# Substitutions in a minibinder against an HTH bat-type domain-containing protein

The target is an HTH bat-type domain-containing protein.

Target sequence: MWVAKFKIWHKNCLLRPKCVKHKVTDFVYLINSWKEKKKFYYTELHILQGTEENKKKFIRDLKKEKSIKKLEQKGNYIFTLNEEPIEKQYYSPVFDPKIIQVKPVAQRTDGFEDWELACWNKETLMKIMDIPVFDVKLIYIKQTKLADIFMPHIFPKLAPKQREAIELAVKYGYYEYPRKIDLEKLAKIAKVKRQTFQENLRRAEKKLIPFLTESLS

Starting binder, the first parent: SSAIIMAYLFSKFFGLLKLAKENPKIDKEFIKKYAEIAAYVLYKYGKISKEDFEFFMEQFNEEYKKV

Folding the sequences together gives this model.
């Protein structure tokens, strides 16, 4: 599988002026897109980073955009339906359904966009370099395994009892939502006291945190 | 404070579900277990709010049913 990282300046970006003006970072996930008659539609999830005041100003300005037909807000999460004339769709290669976002698109407060994309086909990623409304810097493109994209490379060194605790917790649905088992029942299965099981599980979980947060930066 | 973490959770796990939908050889049960651990551990140790955790799990479980 191929992975590419781009730094992009989008000449006609509706988000960039608002991010710069209001000092708001917009993390964007492209949900879907489709064509209907002579219109192009796409839906996005926006996750905003900034002060509460600045986010309110950003959203107020976002609501004024004619291309945004629907906007639904739940706290810091914003779902938008965007509509554009099909003849204005110069960046359609980014909506290719074969593309996977490895990281959210970060619309930065300095006006640049960070994109990290994956595809089985290299040529599909390379088409982004040729989008007329984008000024694109290719940071890297490499062939890699799917597991290396989405899985931690560094496995935490767990003590045998810590590994056993987290493996039992996974097996019996402790991490399920809603949860299927409590610590007392897990400790009985492991043939240890609840406090002993809880401490082993806590230590295993704390060792996972650096892996979970490292891949987010 | 949690915006980048939540954006990563959505992008990573919804990207994995998209792959699993297109390729039935990908173990969707493993994706689910990984998402559950990741979201819960981040919530338990204060990296995301309870509201963020619950919202992610609700959206993930709805998308998982489609795969």
């Amino acid at each position: 599988m191929w992975v590419a990282k781009f730094k992009i300046w989008h000449k006609n970006c509706l988000l960039r002026p608002k991010c710069v003006k209001h000092k708001v970072t917009d993390f964007v996930y492209l949900i879907n897109s489709w064509k209907e008659k002579k219109k192009f539609y796409y839906t996005e999830l926006h996750i905003l980073q900034g002060t509460e005041e600045n986010k309110k100003k950003f959203i107020r300005d976002l609501k004024k955009e004619k291309s945004i037909k629907k906007l639904e807000q739940k706290g810091n999460y914003i779902f938008t339906l965007n509509e554009e004339p099909i003849e204005k769709q110069y960046y359609s290669p980014v909506f290719d359904p074969k593309i996977i976002q490895v990281k959210p698109v970060a619309q930065r407060t300095d006006g640049f966009e960070d994109w990290e994309l994956a595809c089985w086909n290299k040529e599909t990623l390379m088409k982004i370099m040729d989008i007329p409304v984008f000024d694109v810097k290719l940071i890297y493109i490499k062939q890699t395994k799917l597991a290396d994209i989405f899985m931690p490379h560094i496995f935490p060194k767990l003590a045998p009892k810590q590994r056993e605790a987290i493996e039992l917790a996974v097996k019996y649905g402790y991490y399920e939502y809603p949860r299927k088992i409590d610590l007392e029942k897990l400790a009985k299965i492991a043939k240890v006291k609840r406090q002993t099981f809880q401490e082993n599980l806590r230590r295993a979980e704390k060792k996972l945190i650096p892996f979970l947060t490292e891949s987010l930066s | 404070s949690s915006a980048i973490i939540m954006a990563y959770l959505f992008s990573k796990f919804f990207g994995l579900l998209k792959l699993a939908k297109e390729n039935p050889k990908i173990d969707k049960e493993f994706i689910k277990k990984y998402a559950e651990i990741a979201a819960y551990v981040l919530y338990k140790y204060g990296k995301i709010s309870k509201e963020d955790f619950e919202f992610f799990m609700e959206q993930f479980n709805e998308e998982y049913k489609k795969v």

Every structure and binding outcome here comes from computation, not from experiment.

## F55Y

Binder Phe55, in helix 3, rests against target Lys74, Tyr77 and Phe79. What does adding a hydroxyl to its ring do?

The substitution is predicted to be neutral, and the parent stays. Tyr55 keeps target Lys74 and Tyr77 but loses Phe79, suggesting that this last contact is not essential.

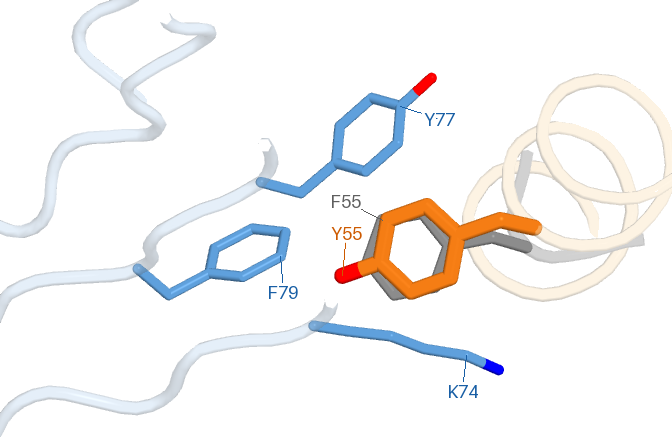
F55Y, with the old side chain in gray, the new one in orange, and target Lys74, Tyr77 and Phe79 in blue. Only one of the repeated predictions is pictured each time, with dashes for its possible hydrogen bonds; some don't hold up in repeat predictions, and the text doesn't count them.

## I26L

Ile26 lies in a binder loop and only grazes target Leu146. Does its isomer leucine fare differently?

The mutant matches the parent in silico and is not kept. Leu26 has no lasting contact with the target, so this position probably contributes little.

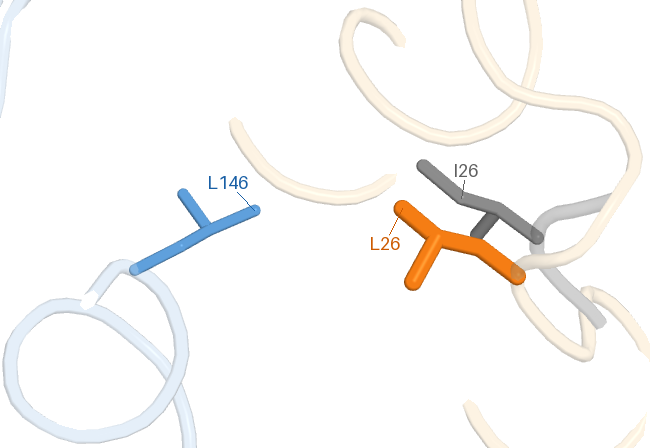
I26L beside target Leu146.

## Y34M

In binder helix 2, Tyr34 leans on target Met151 and Pro152. What follows when flexible methionine replaces the ring?

By the model, binding is about as likely as before, and the parent stays. Met34 holds neither contact, which suggests that this packing is dispensable.

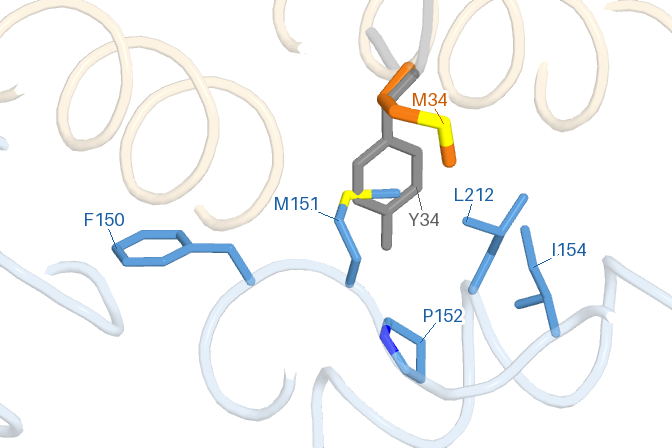
Y34M near target Phe150, Met151 and Pro152.

## I4T

Binder Ile4, early in helix 1, touches target Phe27. How does the smaller, polar threonine compare?

It is computed to be neutral and is not adopted. Thr4 still meets target Phe27 and adds a hydrogen bond to target Gln49, which may simply offset the loss of nonpolar surface.

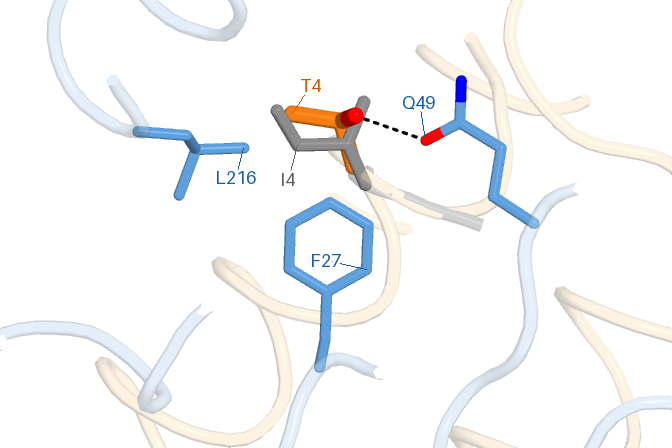
I4T with target Phe27, Gln49 and Leu216.

## S11T

Ser11, in binder helix 1, sits among target Tyr29, Lys103 and Pro104 and hydrogen-bonds to the backbone of target Gln101. What is the effect of threonine's extra methyl group?

S11T is predicted to stabilize the complex, and this mutant becomes the parent. Thr11 keeps the same neighbors, now touching target Gln101 without the hydrogen bond. Filling the space more snugly seems to be worth more than that bond.

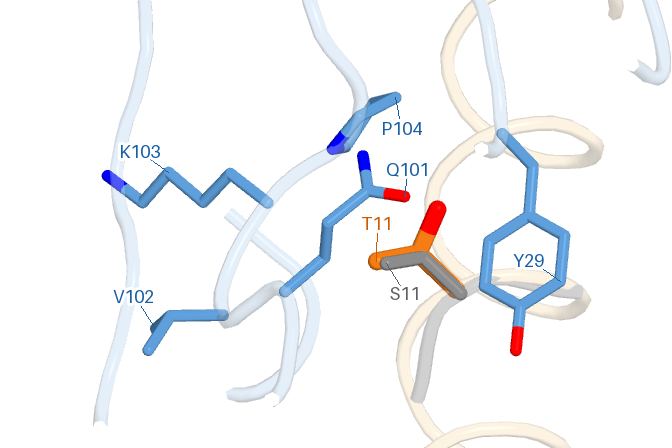
S11T among target Tyr29, Gln101, Lys103 and Pro104.

## Y45L

Binder Tyr45, in helix 2, lies along target Glu205, Lys206 and Ile209, with hydrogen bonds to Glu205 and the backbone of Arg202. How does leucine fare here?

The mutant underperforms in silico and is dropped. Leu45 reaches only target Leu212. Shorter and without a hydroxyl, it gives up both the hydrogen bonds and the ring's packing, and either loss could be responsible.

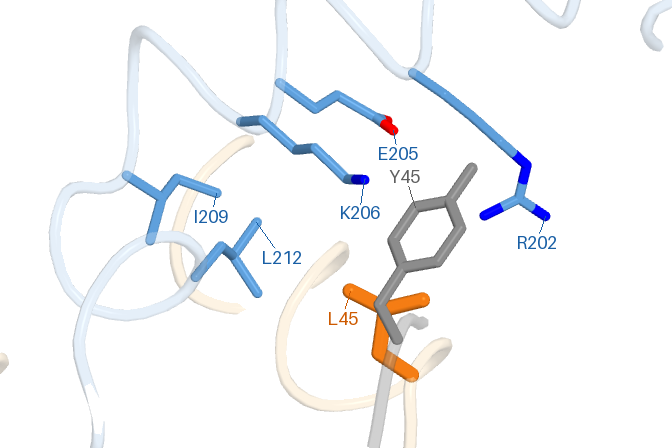
Y45L with target Arg202, Glu205, Lys206, Ile209 and Leu212.

## K32I

Lys32, in binder helix 2, forms a salt bridge with target Glu176. What happens when isoleucine removes the charge?

The predicted effect is neutral, so Lys32 stays. Ile32 finds no stable partner on the target. Salt bridges often yield little net gain because water competes for both charges, and that may apply here.

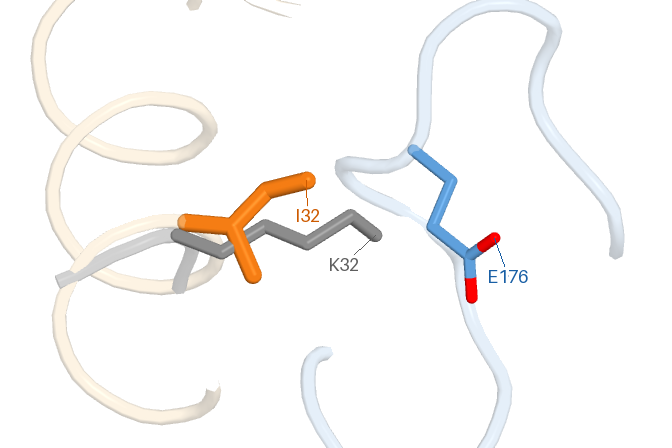
K32I beside target Glu176.

## A3M, E36F, Y45F and E54Q

These substitutions span all three helices. Binder Ala3 touches target Gln49, and binder Glu36 meets target Tyr175 and the like-charged Glu176. Binder Tyr45 hydrogen-bonds to target Arg202 and Glu205, while binder Glu54 touches target Tyr177. What comes of making this set less polar overall?

The combination is computed to be unfavorable, and the parent stays. Met3 shifts to target Ile47 and Asn76, Phe36 gains target Tyr177, and Gln54 loses it, as do binder Phe53 and Met57. Phe45 retains the ring's packing without the hydrogen bonds. Those losses are plausible causes, but no single substitution can be blamed.

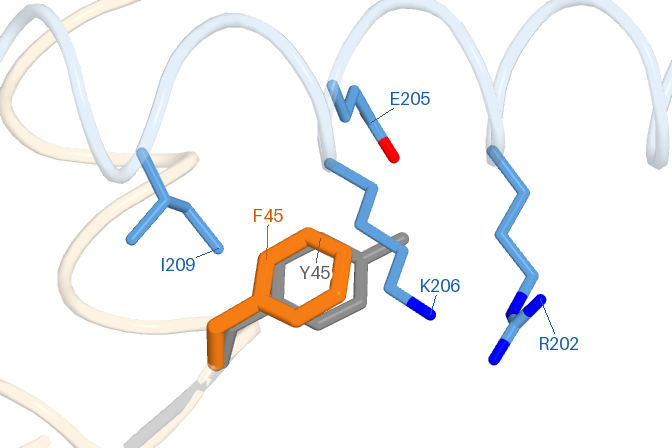
Y45F with target Arg202, Glu205, Lys206 and Ile209.

## A7T

Binder Ala7, in helix 1, nestles against target Phe27, Ile47 and Pro104. What does a modest enlargement to threonine do?

It is predicted to destabilize the complex severely, and Ala7 stays. Thr7 has the same neighbors, so the contacts alone do not explain the drop. A branched, polar side chain may fit poorly in a tight nonpolar site, and threonine also favors helices less than alanine does.

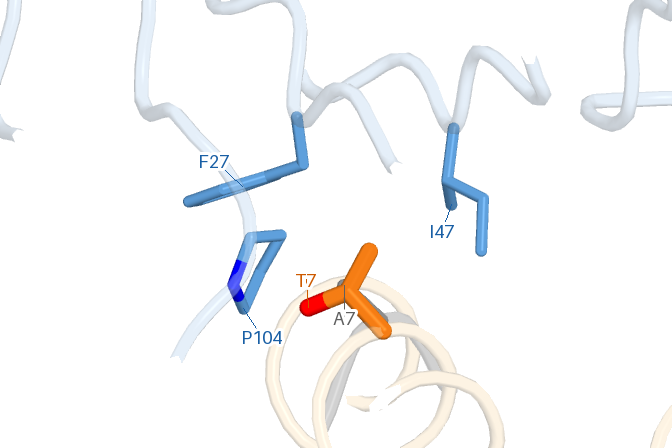
A7T among target Phe27, Ile47 and Pro104.

## T11I

The parent's Thr11 contacts target Tyr29, Gln101, Lys103 and Pro104. How does the larger, fully nonpolar isoleucine compare?

By the model, this mutant is less likely to bind, so Thr11 stays. Ile11 keeps those contacts and even adds target Val102. With threonine preferred to both serine and isoleucine, the site seems to suit an intermediate size, perhaps with some polarity.

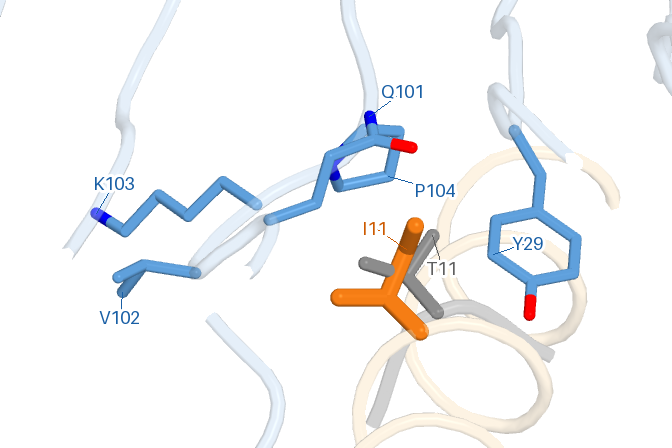
T11I with target Tyr29 and Gln101 through Pro104.

## L42E

Leu42, in binder helix 2, merely brushes target Thr213 and Leu216. Does a glutamate here matter?

L42E is predicted to be strongly deleterious and is rejected. Glu42 lies against target Leu212, which binder Val41 no longer touches. The likely cost is a charge in nonpolar surroundings, possibly also disturbing how the binder's own helices fit together.

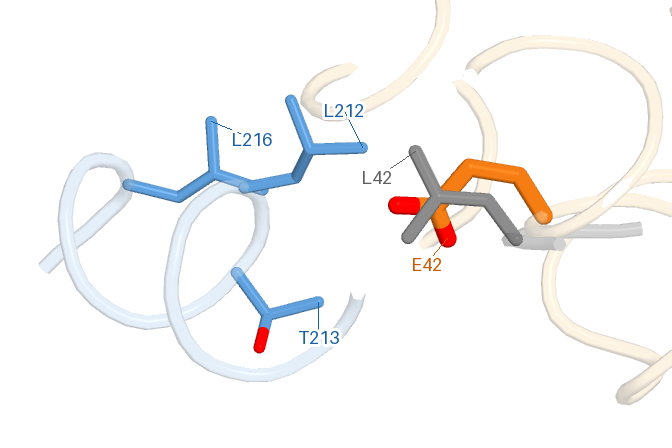
L42E near target Leu212, Thr213 and Leu216.

## K33R, I37L, V41W and D52L

In binder helix 2, Lys33 touches target Val170, Ile37 touches target Val170 and Tyr175, and Val41 meets target Glu205 and Leu212. Binder Asp52, in helix 3, hydrogen-bonds to target Tyr77. What happens when all four change?

The mutant underperforms by a wide margin in silico and is discarded. The model cannot place it reliably on the target, so there are no new contacts to interpret. Crowding by the bulky Trp41 is one possibility and loss of the Asp52 hydrogen bond another, but neither is tested alone.

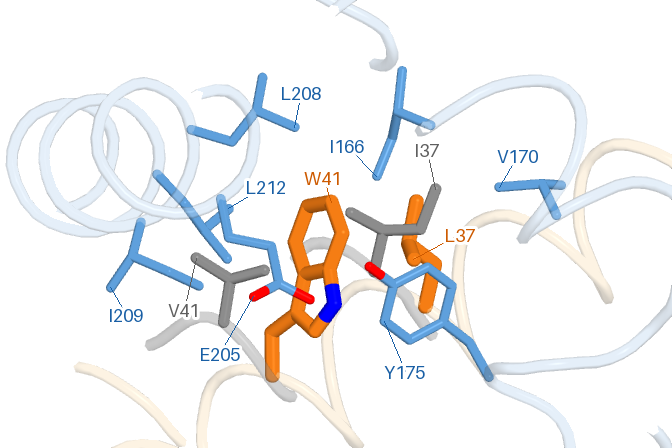
V41W and I37L with target Val170, Tyr175, Glu205 and Leu212.

## A7M

Binder Ala7 offers only a methyl group to target Phe27, Ile47 and Pro104. What about methionine, which is long, unbranched and nonpolar?

This is computed to be highly unfavorable, and alanine stays. Met7 extends to target Val28, Tyr29 and Leu45, while binder Ala3 loses target Gln49 and binder Phe10 loses target Ile47. Since polar and nonpolar replacements both fare badly, size is the likely shared problem: extra bulk may wedge helix 1 out of place.

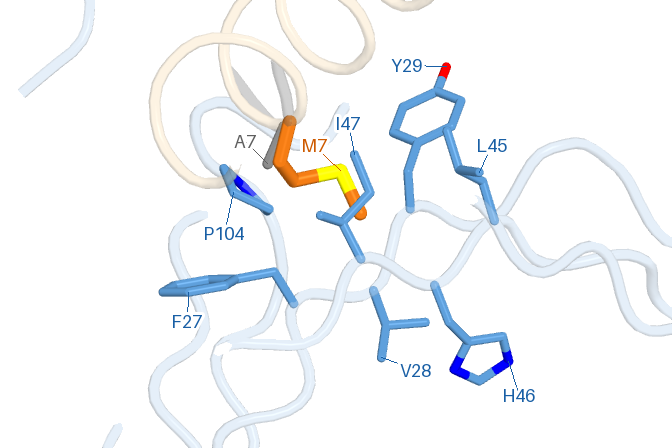
A7M among target Phe27, Val28, Tyr29, Leu45, Ile47 and Pro104.

## Y8N

Binder Tyr8, in helix 1, spans target Lys103, Pro104, Leu216 and Ser217. What results from exchanging its ring for asparagine's small amide?

Y8N outperforms the parent in silico and is carried forward with S11T. Asn8 still touches target Pro104 and Leu216 and hydrogen-bonds to the Leu216 backbone. Binder Ala3 gains target Phe27, and binder Ile4 gains target Ser217. The new bond and a closer seating of the helix may both help.

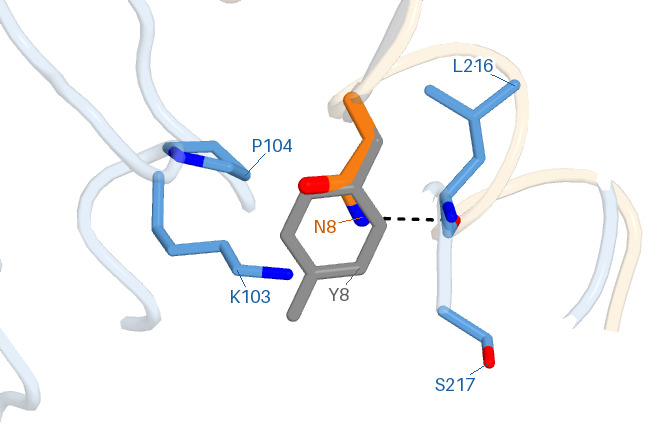
Y8N with target Lys103, Pro104, Leu216 and Ser217.

## A3E, G15S, E36S and V41L

In binder helix 1, Ala3 contacts target Phe27 and Gln49, and Gly15 skims target Tyr29 and Ile100. In helix 2, Glu36 adjoins target Tyr175 and Glu176, and Val41 meets target Glu205, Ile209 and Leu212. How does this combination fare?

It is predicted to be beneficial, and all four substitutions enter the parent. Glu3 retains target Gln49. Ser15 hydrogen-bonds to the backbone of target Gln101 and touches target Phe150. Ser36 keeps target Tyr175 while removing a negative charge beside Glu176, and Leu41 adds target Leu208. A new bond, less repulsion and fuller packing could each contribute, but their shares cannot be separated.

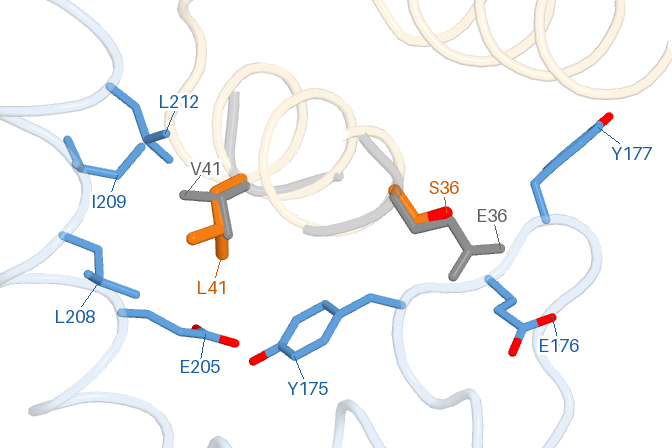
V41L and E36S with target Tyr175, Glu176, Glu205, Leu208, Ile209 and Leu212.

## I37L

Binder Ile37 now rests on target Ile166 and Tyr175. What does leucine do here as a lone substitution?

The mutant performs on a par with the parent in silico, and Ile37 stays. Leu37 keeps target Tyr175 and loses Ile166. This tolerance hints that I37L was not the main problem in the mutant containing V41W, although the parent has since changed.

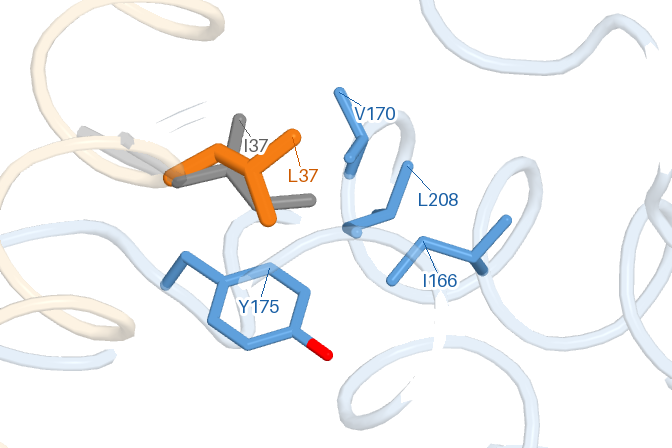
I37L near target Ile166, Val170, Tyr175 and Leu208.

## S1Y, F14M, Y34W and L42E

Ser1, at the binder's tip, hydrogen-bonds to target Gln49, and Phe14, in helix 1, touches target Tyr29. Binder Tyr34 lies on target Met151 and Pro152, while binder Leu42 grazes target Ile209, Thr213 and Leu216. What is the joint effect of replacing them?

By the model, the mutant is far less likely to bind, and the parent stays. Tyr1 and Met14 keep their partners, though the hydrogen bond goes. Trp34 adds target Phe150 and Leu212, and Glu42 meets target Thr213. L42E is the leading suspect, given its large predicted cost alone in an earlier parent, but the others may contribute.

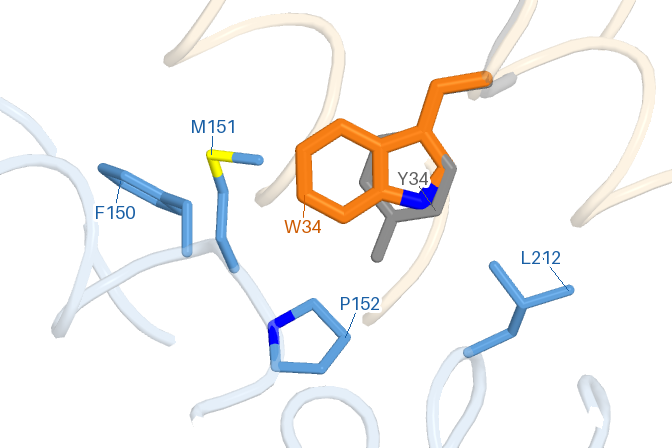
Y34W with target Phe150, Met151, Pro152 and Leu212.

## F14D, I37Y, E54I and F55V

Binder Phe14 contacts target Tyr29, and binder Ile37 contacts target Ile166 and Tyr175. In binder helix 3, Glu54 touches target Tyr177, and Phe55 covers target Lys74, Tyr77 and Phe79. What do these four substitutions do together?

They are predicted to destabilize the complex greatly and are not kept. Asp14 hydrogen-bonds to target Tyr29, Tyr37 adds target Val170 and Leu208, Ile54 keeps target Tyr177, and Val55 loses target Phe79. Binder Lys18 trades its hydrogen bonds with the backbone of target Pro97 and Ile99 for one with Tyr29. The charge on Asp14 or crowding by Tyr37 might be responsible, but neither is isolated.

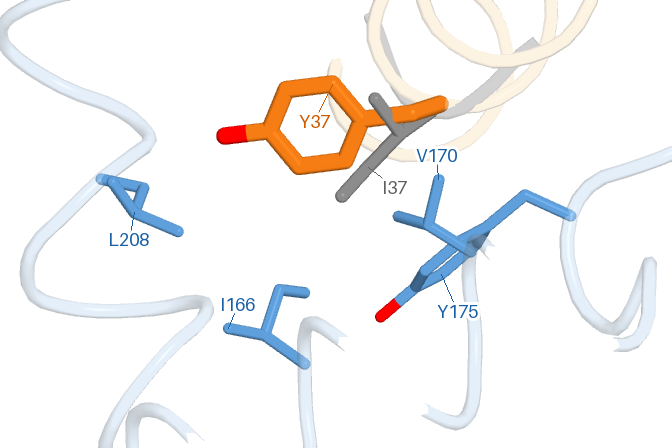
I37Y among target Ile166, Val170, Tyr175 and Leu208.

## The final design

The best design carries A3E, Y8N, S11T, G15S, E36S and V41L. It far outperforms the starting binder in silico, and its interface is predicted with confidence.

Final sequence: SSEIIMANLFTKFFSLLKLAKENPKIDKEFIKKYASIAAYLLYKYGKISKEDFEFFMEQFNEEYKKV

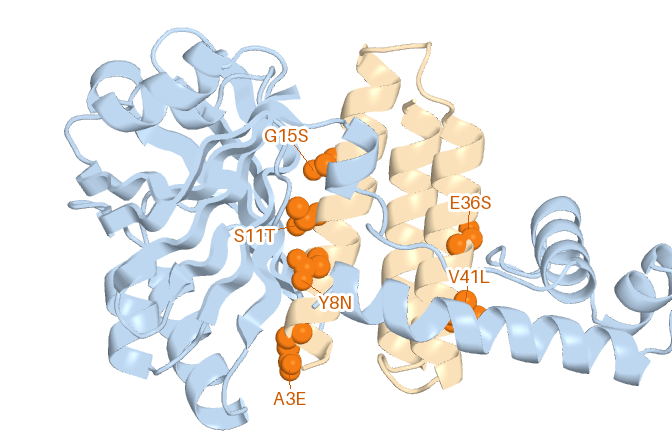
The whole final complex, with the target in pale blue, the binder in pale orange and the side chains that differ from the start as orange spheres.

## What this target wants from a binder

Along binder helix 1, the predictions favor closely matched sizes: alanine at position 7 against target Phe27, Ile47 and Pro104, and threonine at 11 between target Tyr29 and the loop from Gln101 to Pro104. Small polar residues that reach the target's backbone also appear welcome, as with Asn8 and, less certainly, Ser15.

Along binder helix 2, they favor leucine over glutamate at 42, despite its light contact, and tyrosine at 45 to lie along the target helix and hydrogen-bond to its Glu205. Medium aliphatic residues suit 37 and 41, and a small uncharged residue suits 36, beside target Glu176, though the evidence for 36 and 41 comes only from combined substitutions. Binder positions 4, 26, 32, 34 and 55 tolerate the single substitutions tried.

The predictions argue against enlarging binder Ala7, putting isoleucine at 11, placing a negative charge at 42 or trading Tyr45 for leucine. They reward fit over added contact, since several mutants that touch more of the target are computed to be less favorable.